# Changes to a nanobody against a Jannaschia adenosylcobalamin biosynthesis protein

The target is the bifunctional adenosylcobalamin biosynthesis protein from Jannaschia, or possibly one domain of it.

Target sequence: MSENSDITLVLGHAASGKSLWAEAEIARLGGKKSYVATARILDAEMRAKVADHAARRGPEWSLVEAADTLAAVCTRFGTDDTVLIDCATMWLTNRMMDEDDWQSLAEEWLFAMRRSRATFVVVSNDVGGGITPDNAMARRFQRMQGALNQRLATYADRVVLVTAGLPQQLK

Starting nanobody (numbered sequentially, not by an antibody scheme): DVQLQASGGGSVQAGGSLRLSCVASQNTSSFPIVGWYRQVPGSQRERVALILLDEPFYAGSVEGRFTISRDNAKNSIYLQMNNLKPEDSAVYYCRAANDKNYWGQGTQVTVSS

Backbone model:
């Protein structure tokens, strides 16, 4: 019996198919399925859109909102849980907007995932191969995202890059 | 809907001790994460100590000098601060987190050289 979680990191650019691939992977793996949304729901229109996406996933999926407290949310999962975290990029955006110590909070999150013994699939933006932003804030975020991805990859048991809907295993 | 009231700050000489307390309006056993953070003006709030489930974690700068604990019977979170240094001067905030983050209002710690 594993004492630690099984963690897959799924990387890709916008519209790469990374989220669709991650959802299919969770469906294939079995277990109690949870979709952990890290985007902030700012109005009723966004909430309705989130609810529509949840309905399309089906009744076997639970929606969990974790815009702020990702580590604490991860402590709620156990051995029978298969968890999609969508996504590390939006989580990081929230940390930057709040001017948080994102590195310390990421370590809390990673530790909580390991201790839960759940199966995790984490979606994150790939920052390589894209156009370099032409303003300082965007460049700073790109560096933060790259650093977070490296840390996530160290923790992950498997790393998959999705390009044009096609998976490439990197680890 | 969760209130955290931090207290115990004050002024001490370098080498002194203080004990910070944070009382929650709900049972602290319902929070898998509790902790203490600190902030000086113009800087990011930084983690000082936390308990994640039952395991304590400390910033390197305070390890061996500070001890975090909680008493669920009193709905309280504590930070024992020993061998205080001037660089420990800051506003200290307690935190409790479940599916939401809750923060106390802060308590000032000032350490004179």
């Amino acid at each position: 019996m594993s004492e630690n979680s099984d963690i897959t990191l799924v990387l890709g650019h916008a519209a790469s198919g990374k989220s669709l691939w991650a959802e299919a992977e969770i469906a294939r793996l079995g277990g109690k399925k949870s979709y952990v949304a890290t985007a902030r729901i700012l109005d009723a229109e966004m909430r309705a859109k989130v609810a529509d996406h949840a309905a399309r996933r089906g009744p076997e999926w639970s929606l969990v909102e974790a815009a702020d407290t990702l580590a604490a949310v991860c402590t709620r999962f156990g051995t029978d849980d298969t968890v999609l975290i969508d996504c590390a990029t939006m989580w990081l955006t929230n940390r930057m907007m709040d001017e948080d110590d994102w590195q310390s909070l990421a370590e809390e999150w990673l530790f909580a995932m390991r201790r839960s013994r759940a199966t995790f699939v984490v979606v994150s933006n790939d920052v390589g191969g894209g156009i370099t932003p032409d303003n300082a804030m965007a460049r700073r975020f790109q560096r933060m995202q790259g650093a977070l991805n490296q840390r996530l990859a160290t923790y992950a048991d498997r790393v998959v890059l999705v390009t044009a809907g096609l998976p490439q295993q990197l680890k | 809907d969760v209130q955290l009231q931090a207290s115990g700050g004050g002024s001490v000489q370098a080498g002194g001790s203080l004990r910070l307390s944070c009382v929650a309006s709900q049972n602290t056993s319902s929070f898998p994460i509790v902790g203490w953070y600190r902030q000086v003006p113009g800087s990011q709030r930084e983690r000082v100590a936390l308990i994640l489930l039952d395991e304590p974690f400390y910033a390197g700068s305070v390890e061996g000098r500070f001890t975090i604990s909680r008493d669920n019977a009193k709905n309280s979170i504590y930070l024992q601060m020993n061998n205080l240094k001037p660089e420990d001067s800051a506003v200290y905030y307690c935190r409790a987190a479940n599916d939401k983050n809750y923060w106390g209002q802060g308590t000032q710690v000032t350490v004179s050289s």

All structures are predicted, and binding outcomes are computed from their interfaces rather than measured.

## 1. I33K/L52E

I33K/L52E is predicted to bind more weakly than the starting design, the initial baseline. In the baseline, CDR1 Ile33 rests against target Ala71 and Ala72, and CDR2 Leu52 against target Phe111. The candidate cannot be placed reliably on the target, plausibly because charged side chains suit these nonpolar partners poorly.

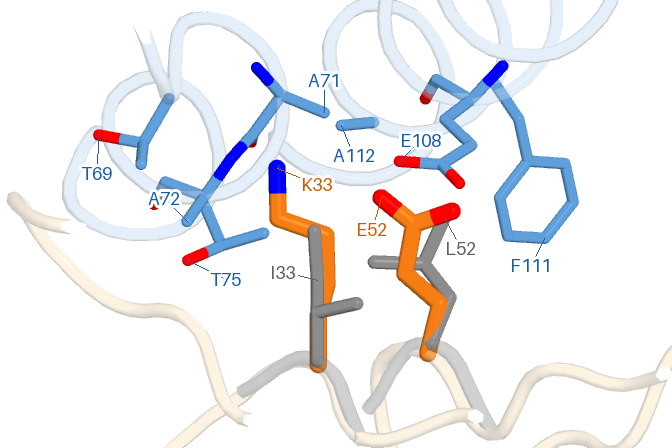
I33K/L52E overlaid on the baseline pose, with old side chains gray, new ones orange and target residues, including Ala71, Ala72 and Phe111, blue. In every panel, a dashed line is a polar contact in that particular model; the text follows the consensus of the predictions, so the two can differ.

## 2. L52F/D99N

L52F/D99N scores about level with the baseline, which is retained. Phe52 keeps the contact with target Phe111 and also reaches Thr75, Ala112 and Arg115. However, binder residues 98 and 99 lose their backbone hydrogen bonds to target Thr69, Asn101 stops packing there, and binder Glu55 no longer lies against Phe111. The gains and losses may cancel.

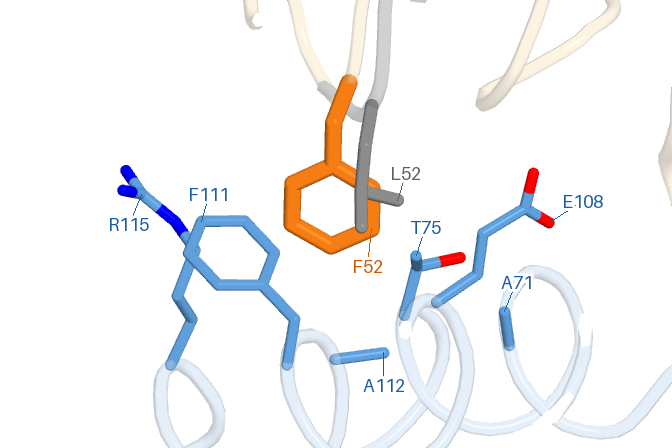
L52F among target Thr75, Phe111, Ala112 and Arg115.

## 3. P32L/L50D

P32L/L50D is computed to be unfavorable. In the baseline, CDR1 Pro32 meets target Ala72 and Thr75, while CDR2 Leu50 lies against target Glu108. No dependable binding mode emerges for the candidate. Asp50 may be repelled by the glutamate, and losing proline may loosen CDR1.

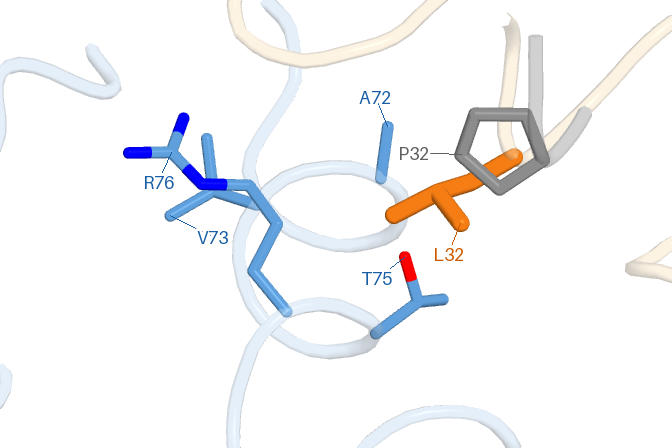
P32L overlaid on the baseline pose near target Ala72, Thr75 and Arg76.

## 4. A97E/N101E

A97E/N101E is a poorer predicted binder than the baseline. In the original CDR3, Ala97 grazes target Thr69 and Ala72, and Asn101 sits against Thr69. The new contacts are uncertain, but two added carboxylates near the target loop bearing Asp68 could cause repulsion.

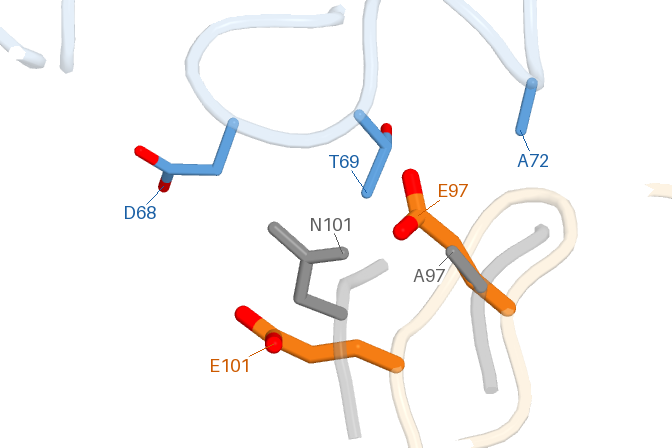
A97E/N101E beside target Asp68, Thr69 and Ala72.

## 5. I33L/L52F

I33L/L52F scores below the baseline. It alters the binder side chains covering target Ala71, Ala72 and Phe111, and the resulting complex is poorly defined. Phe52 is tolerated in candidate 2, which hints that the beta-branched shape of Ile33 matters, although that candidate also carries D99N and the comparison is indirect.

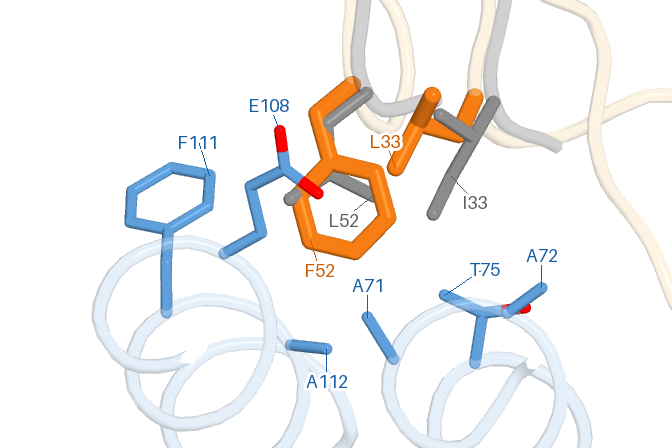
I33L/L52F with target Ala71, Ala72, Thr75 and Phe111.

## 6. L53F/K100E

The L53F/K100E candidate is expected to be a weaker binder than the baseline. Before the changes, CDR2 Leu53 contacts target Thr75 and CDR3 Lys100 only brushes target Thr69; afterwards, the binder's position is uncertain. The aromatic ring may fit poorly, or the charge reversal may be costly near an acidic surface.

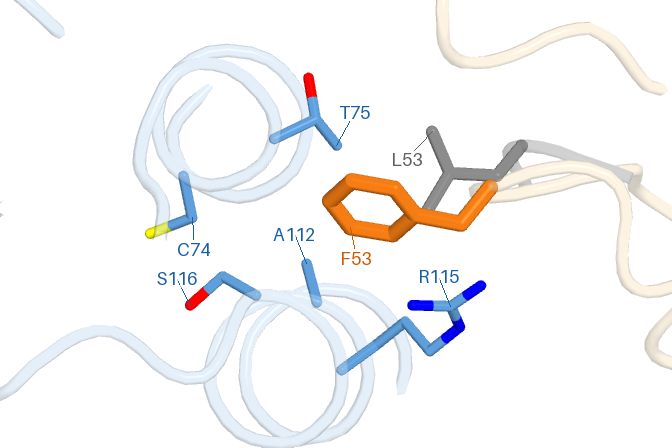
L53F near target Thr75, Ala112 and Arg115.

## 7. I33T/N101D

With I33T/N101D, the nanobody is predicted to bind more weakly than the baseline. Ile33 normally covers target Ala71 and Ala72, and Asn101 meets target Thr69, but their replacements cannot be located with confidence. Threonine offers the alanines less nonpolar surface and aspartate adds negative charge near target Asp68, so either could contribute.

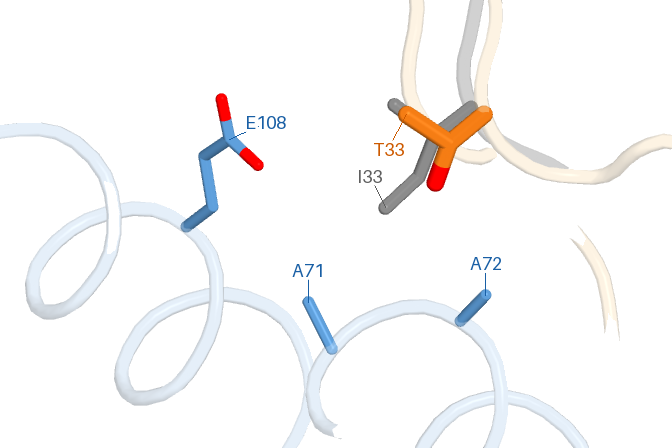
I33T with target Ala71, Ala72 and Glu108.

## 8. L50R/K100T

L50R/K100T is predicted to bind far more tightly and becomes the baseline. Where Leu50 simply leans on target Glu108, Arg50 forms a salt bridge with neighboring Glu107. The binder's framework Arg47 also gains a salt bridge to Glu107, packs against target Ser104 and hydrogen-bonds to its backbone. Binder Phe57 loses its contact with target Phe111.

Thr100, like the lysine it replaces, makes only marginal contact with target Thr69. Charge pairing along the acidic helix is therefore the likelier explanation, although neither change is tested alone.

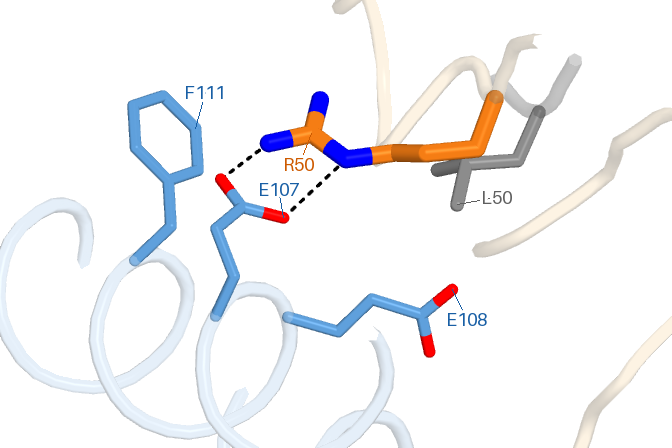
L50R beside target Glu107, Glu108 and Phe111.

## 9. E55W/N98T

E55W/N98T scores far below the new baseline. There, CDR2 Glu55 lies against target Phe111, and the backbone of CDR3 Asn98 hydrogen-bonds to target Thr69. The candidate has no well-defined placement. Tryptophan may crowd Phe111, or beta-branched threonine may distort the loop that presents the hydrogen bond.

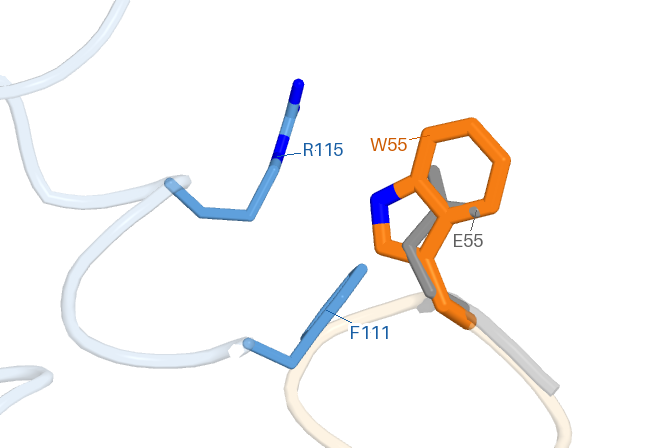
E55W beside target Phe111 and Arg115.

## 10. T100I/N101T

T100I/N101T is computed to be favorable and is carried forward as the baseline. Asn101 only rests against target Thr69, whereas Thr101 hydrogen-bonds to target Asp68 and Thr69 through both its backbone and its side chain. Binder Asp99 also gains a backbone-to-backbone hydrogen bond with Thr69.

Ile100 remains at the fringe of this loop. The added hydrogen bonds plausibly explain the gain, though an indirect contribution from isoleucine cannot be excluded.

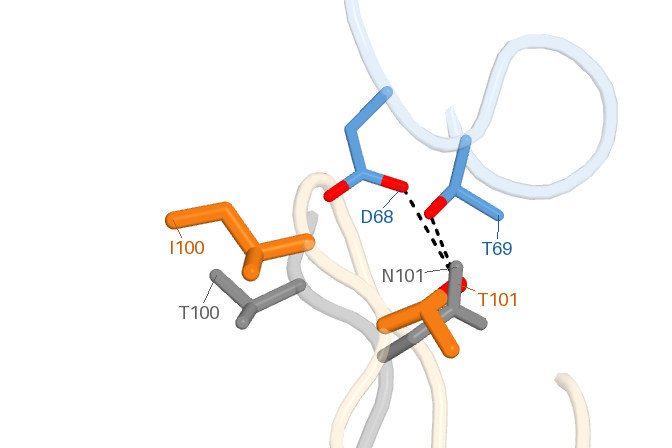
T100I/N101T with target Asp68 and Thr69.

## 11. L53H/R95N

L53H/R95N is expected to be a much weaker binder than the baseline. It replaces Leu53, now nestled against target Thr75 and Arg115, and CDR3 Arg95, which forms a salt bridge with target Glu108. No reliable complex is predicted. Short, neutral asparagine cannot preserve the charge pair, and histidine may pack less well than leucine.

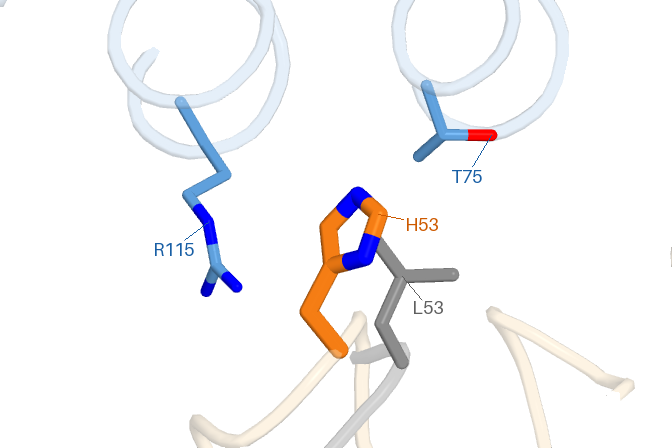
L53H near target Thr75 and Arg115.

## 12. L52Y/A97N

The changes L52Y/A97N are computed to be strongly unfavorable. In the baseline, Leu52 contacts target Glu108 and Phe111, and Ala97 fits against target Thr69. The candidate's contacts are unresolved. Since a ring at position 52 is tolerated in candidate 2, the trouble may lie in burying tyrosine's hydroxyl or in enlarging residue 97.

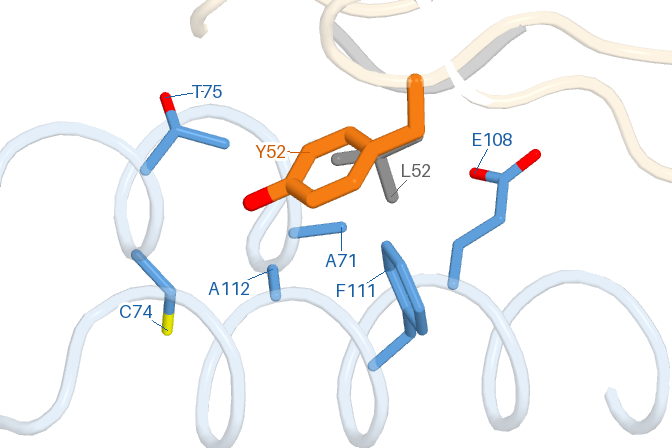
L52Y overlaid on the baseline pose among target Thr75, Glu108 and Phe111.

## 13. D54N/T101W

D54N/T101W is a far poorer predicted binder than the baseline. CDR2 Asp54 hardly reaches target Arg115, whereas Thr101 bonds directly to target Asp68 and Thr69. With the candidate's placement uncertain, one reasonable inference is that tryptophan both removes the hydroxyl's bonds and crowds the loop.

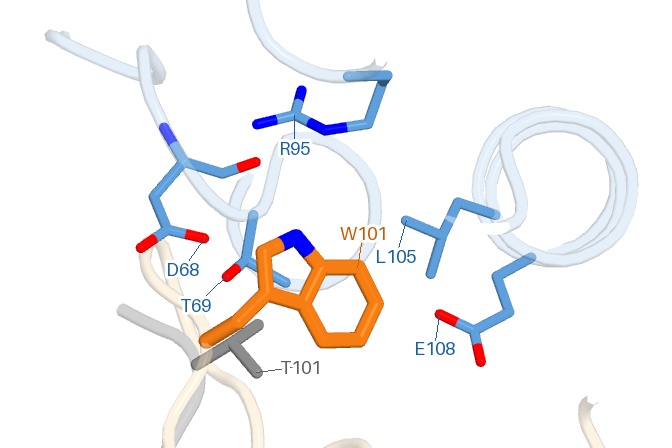
T101W overlaid on the baseline pose near target Asp68, Thr69 and Leu105.

## 14. I100K/T101S

I100K/T101S is predicted to bind much more weakly than the baseline. Ile100 only skims target Asp68 and Thr69, and serine retains the hydroxyl that Thr101 uses there, yet no convincing complex forms. The contacts do not explain this. Losing two beta-branched residues may leave CDR3 less ordered.

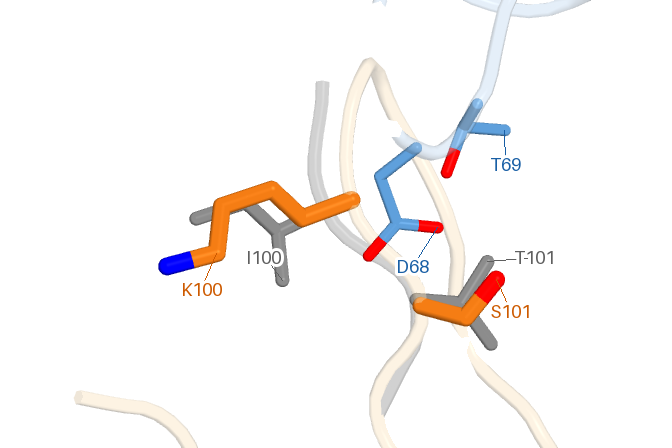
I100K/T101S overlaid on the baseline pose beside target Asp68 and Thr69.

## 15. L53V/T101V

L53V/T101V scores far below the baseline, and its binding mode is undetermined. Val101 mimics threonine's shape but lacks the hydroxyl that bonds to target Asp68 and Thr69. Val53 has less reach than leucine toward target Thr75 and Arg115. Either loss could be responsible.

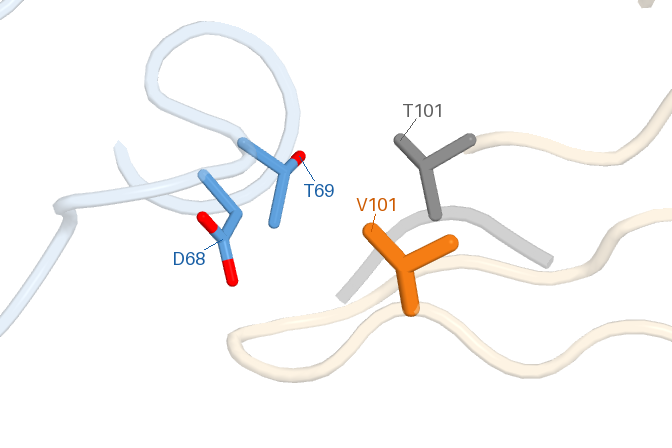
T101V with target Asp68 and Thr69.

## Final design and target preferences

The best design carries L50R/K100I/N101T, accumulated through candidates 8 and 10. It is predicted to bind far more tightly than the start, with a confidently modelled interface.

Final sequence: DVQLQASGGGSVQAGGSLRLSCVASQNTSSFPIVGWYRQVPGSQRERVARILLDEPFYAGSVEGRFTISRDNAKNSIYLQMNNLKPEDSAVYYCRAANDITYWGQGTQVTVSS

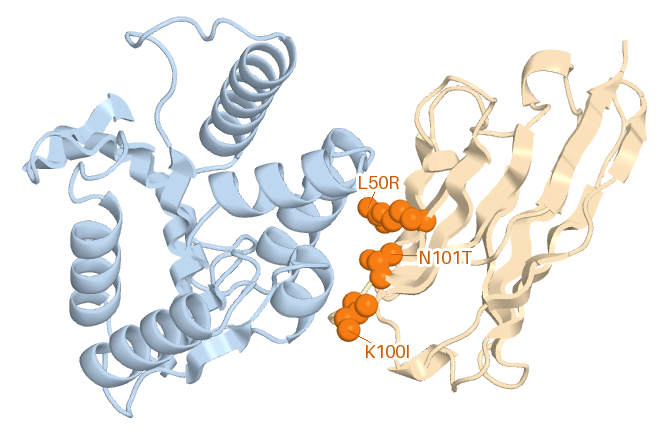
The final complex, with the target pale blue, the binder pale orange and the side chains that differ from the start as orange spheres.

The predictions favor three features. First, arginines at binder positions 47, 50 and 95 supply long, positive side chains for target Glu107 and Glu108. Second, CDR3 hydrogen-bonds to the target's Asp68–Thr69 loop through the backbone of residues 98, 99 and 101 and the hydroxyl of Thr101, with small Ala97 and branched Ile100 alongside. Third, binder Pro32, Ile33, Leu52 and Leu53 provide moderately sized nonpolar cover for target Ala71, Ala72, Thr75 and Phe111.

Because every candidate carries two changes, preferences at single positions remain inferences. Within that limit, the predictions argue against adding negative charge near the target's acidic residues, placing polar groups on the nonpolar patch, removing binder Arg95, enlarging Ala97 or replacing Thr101, even with a close relative.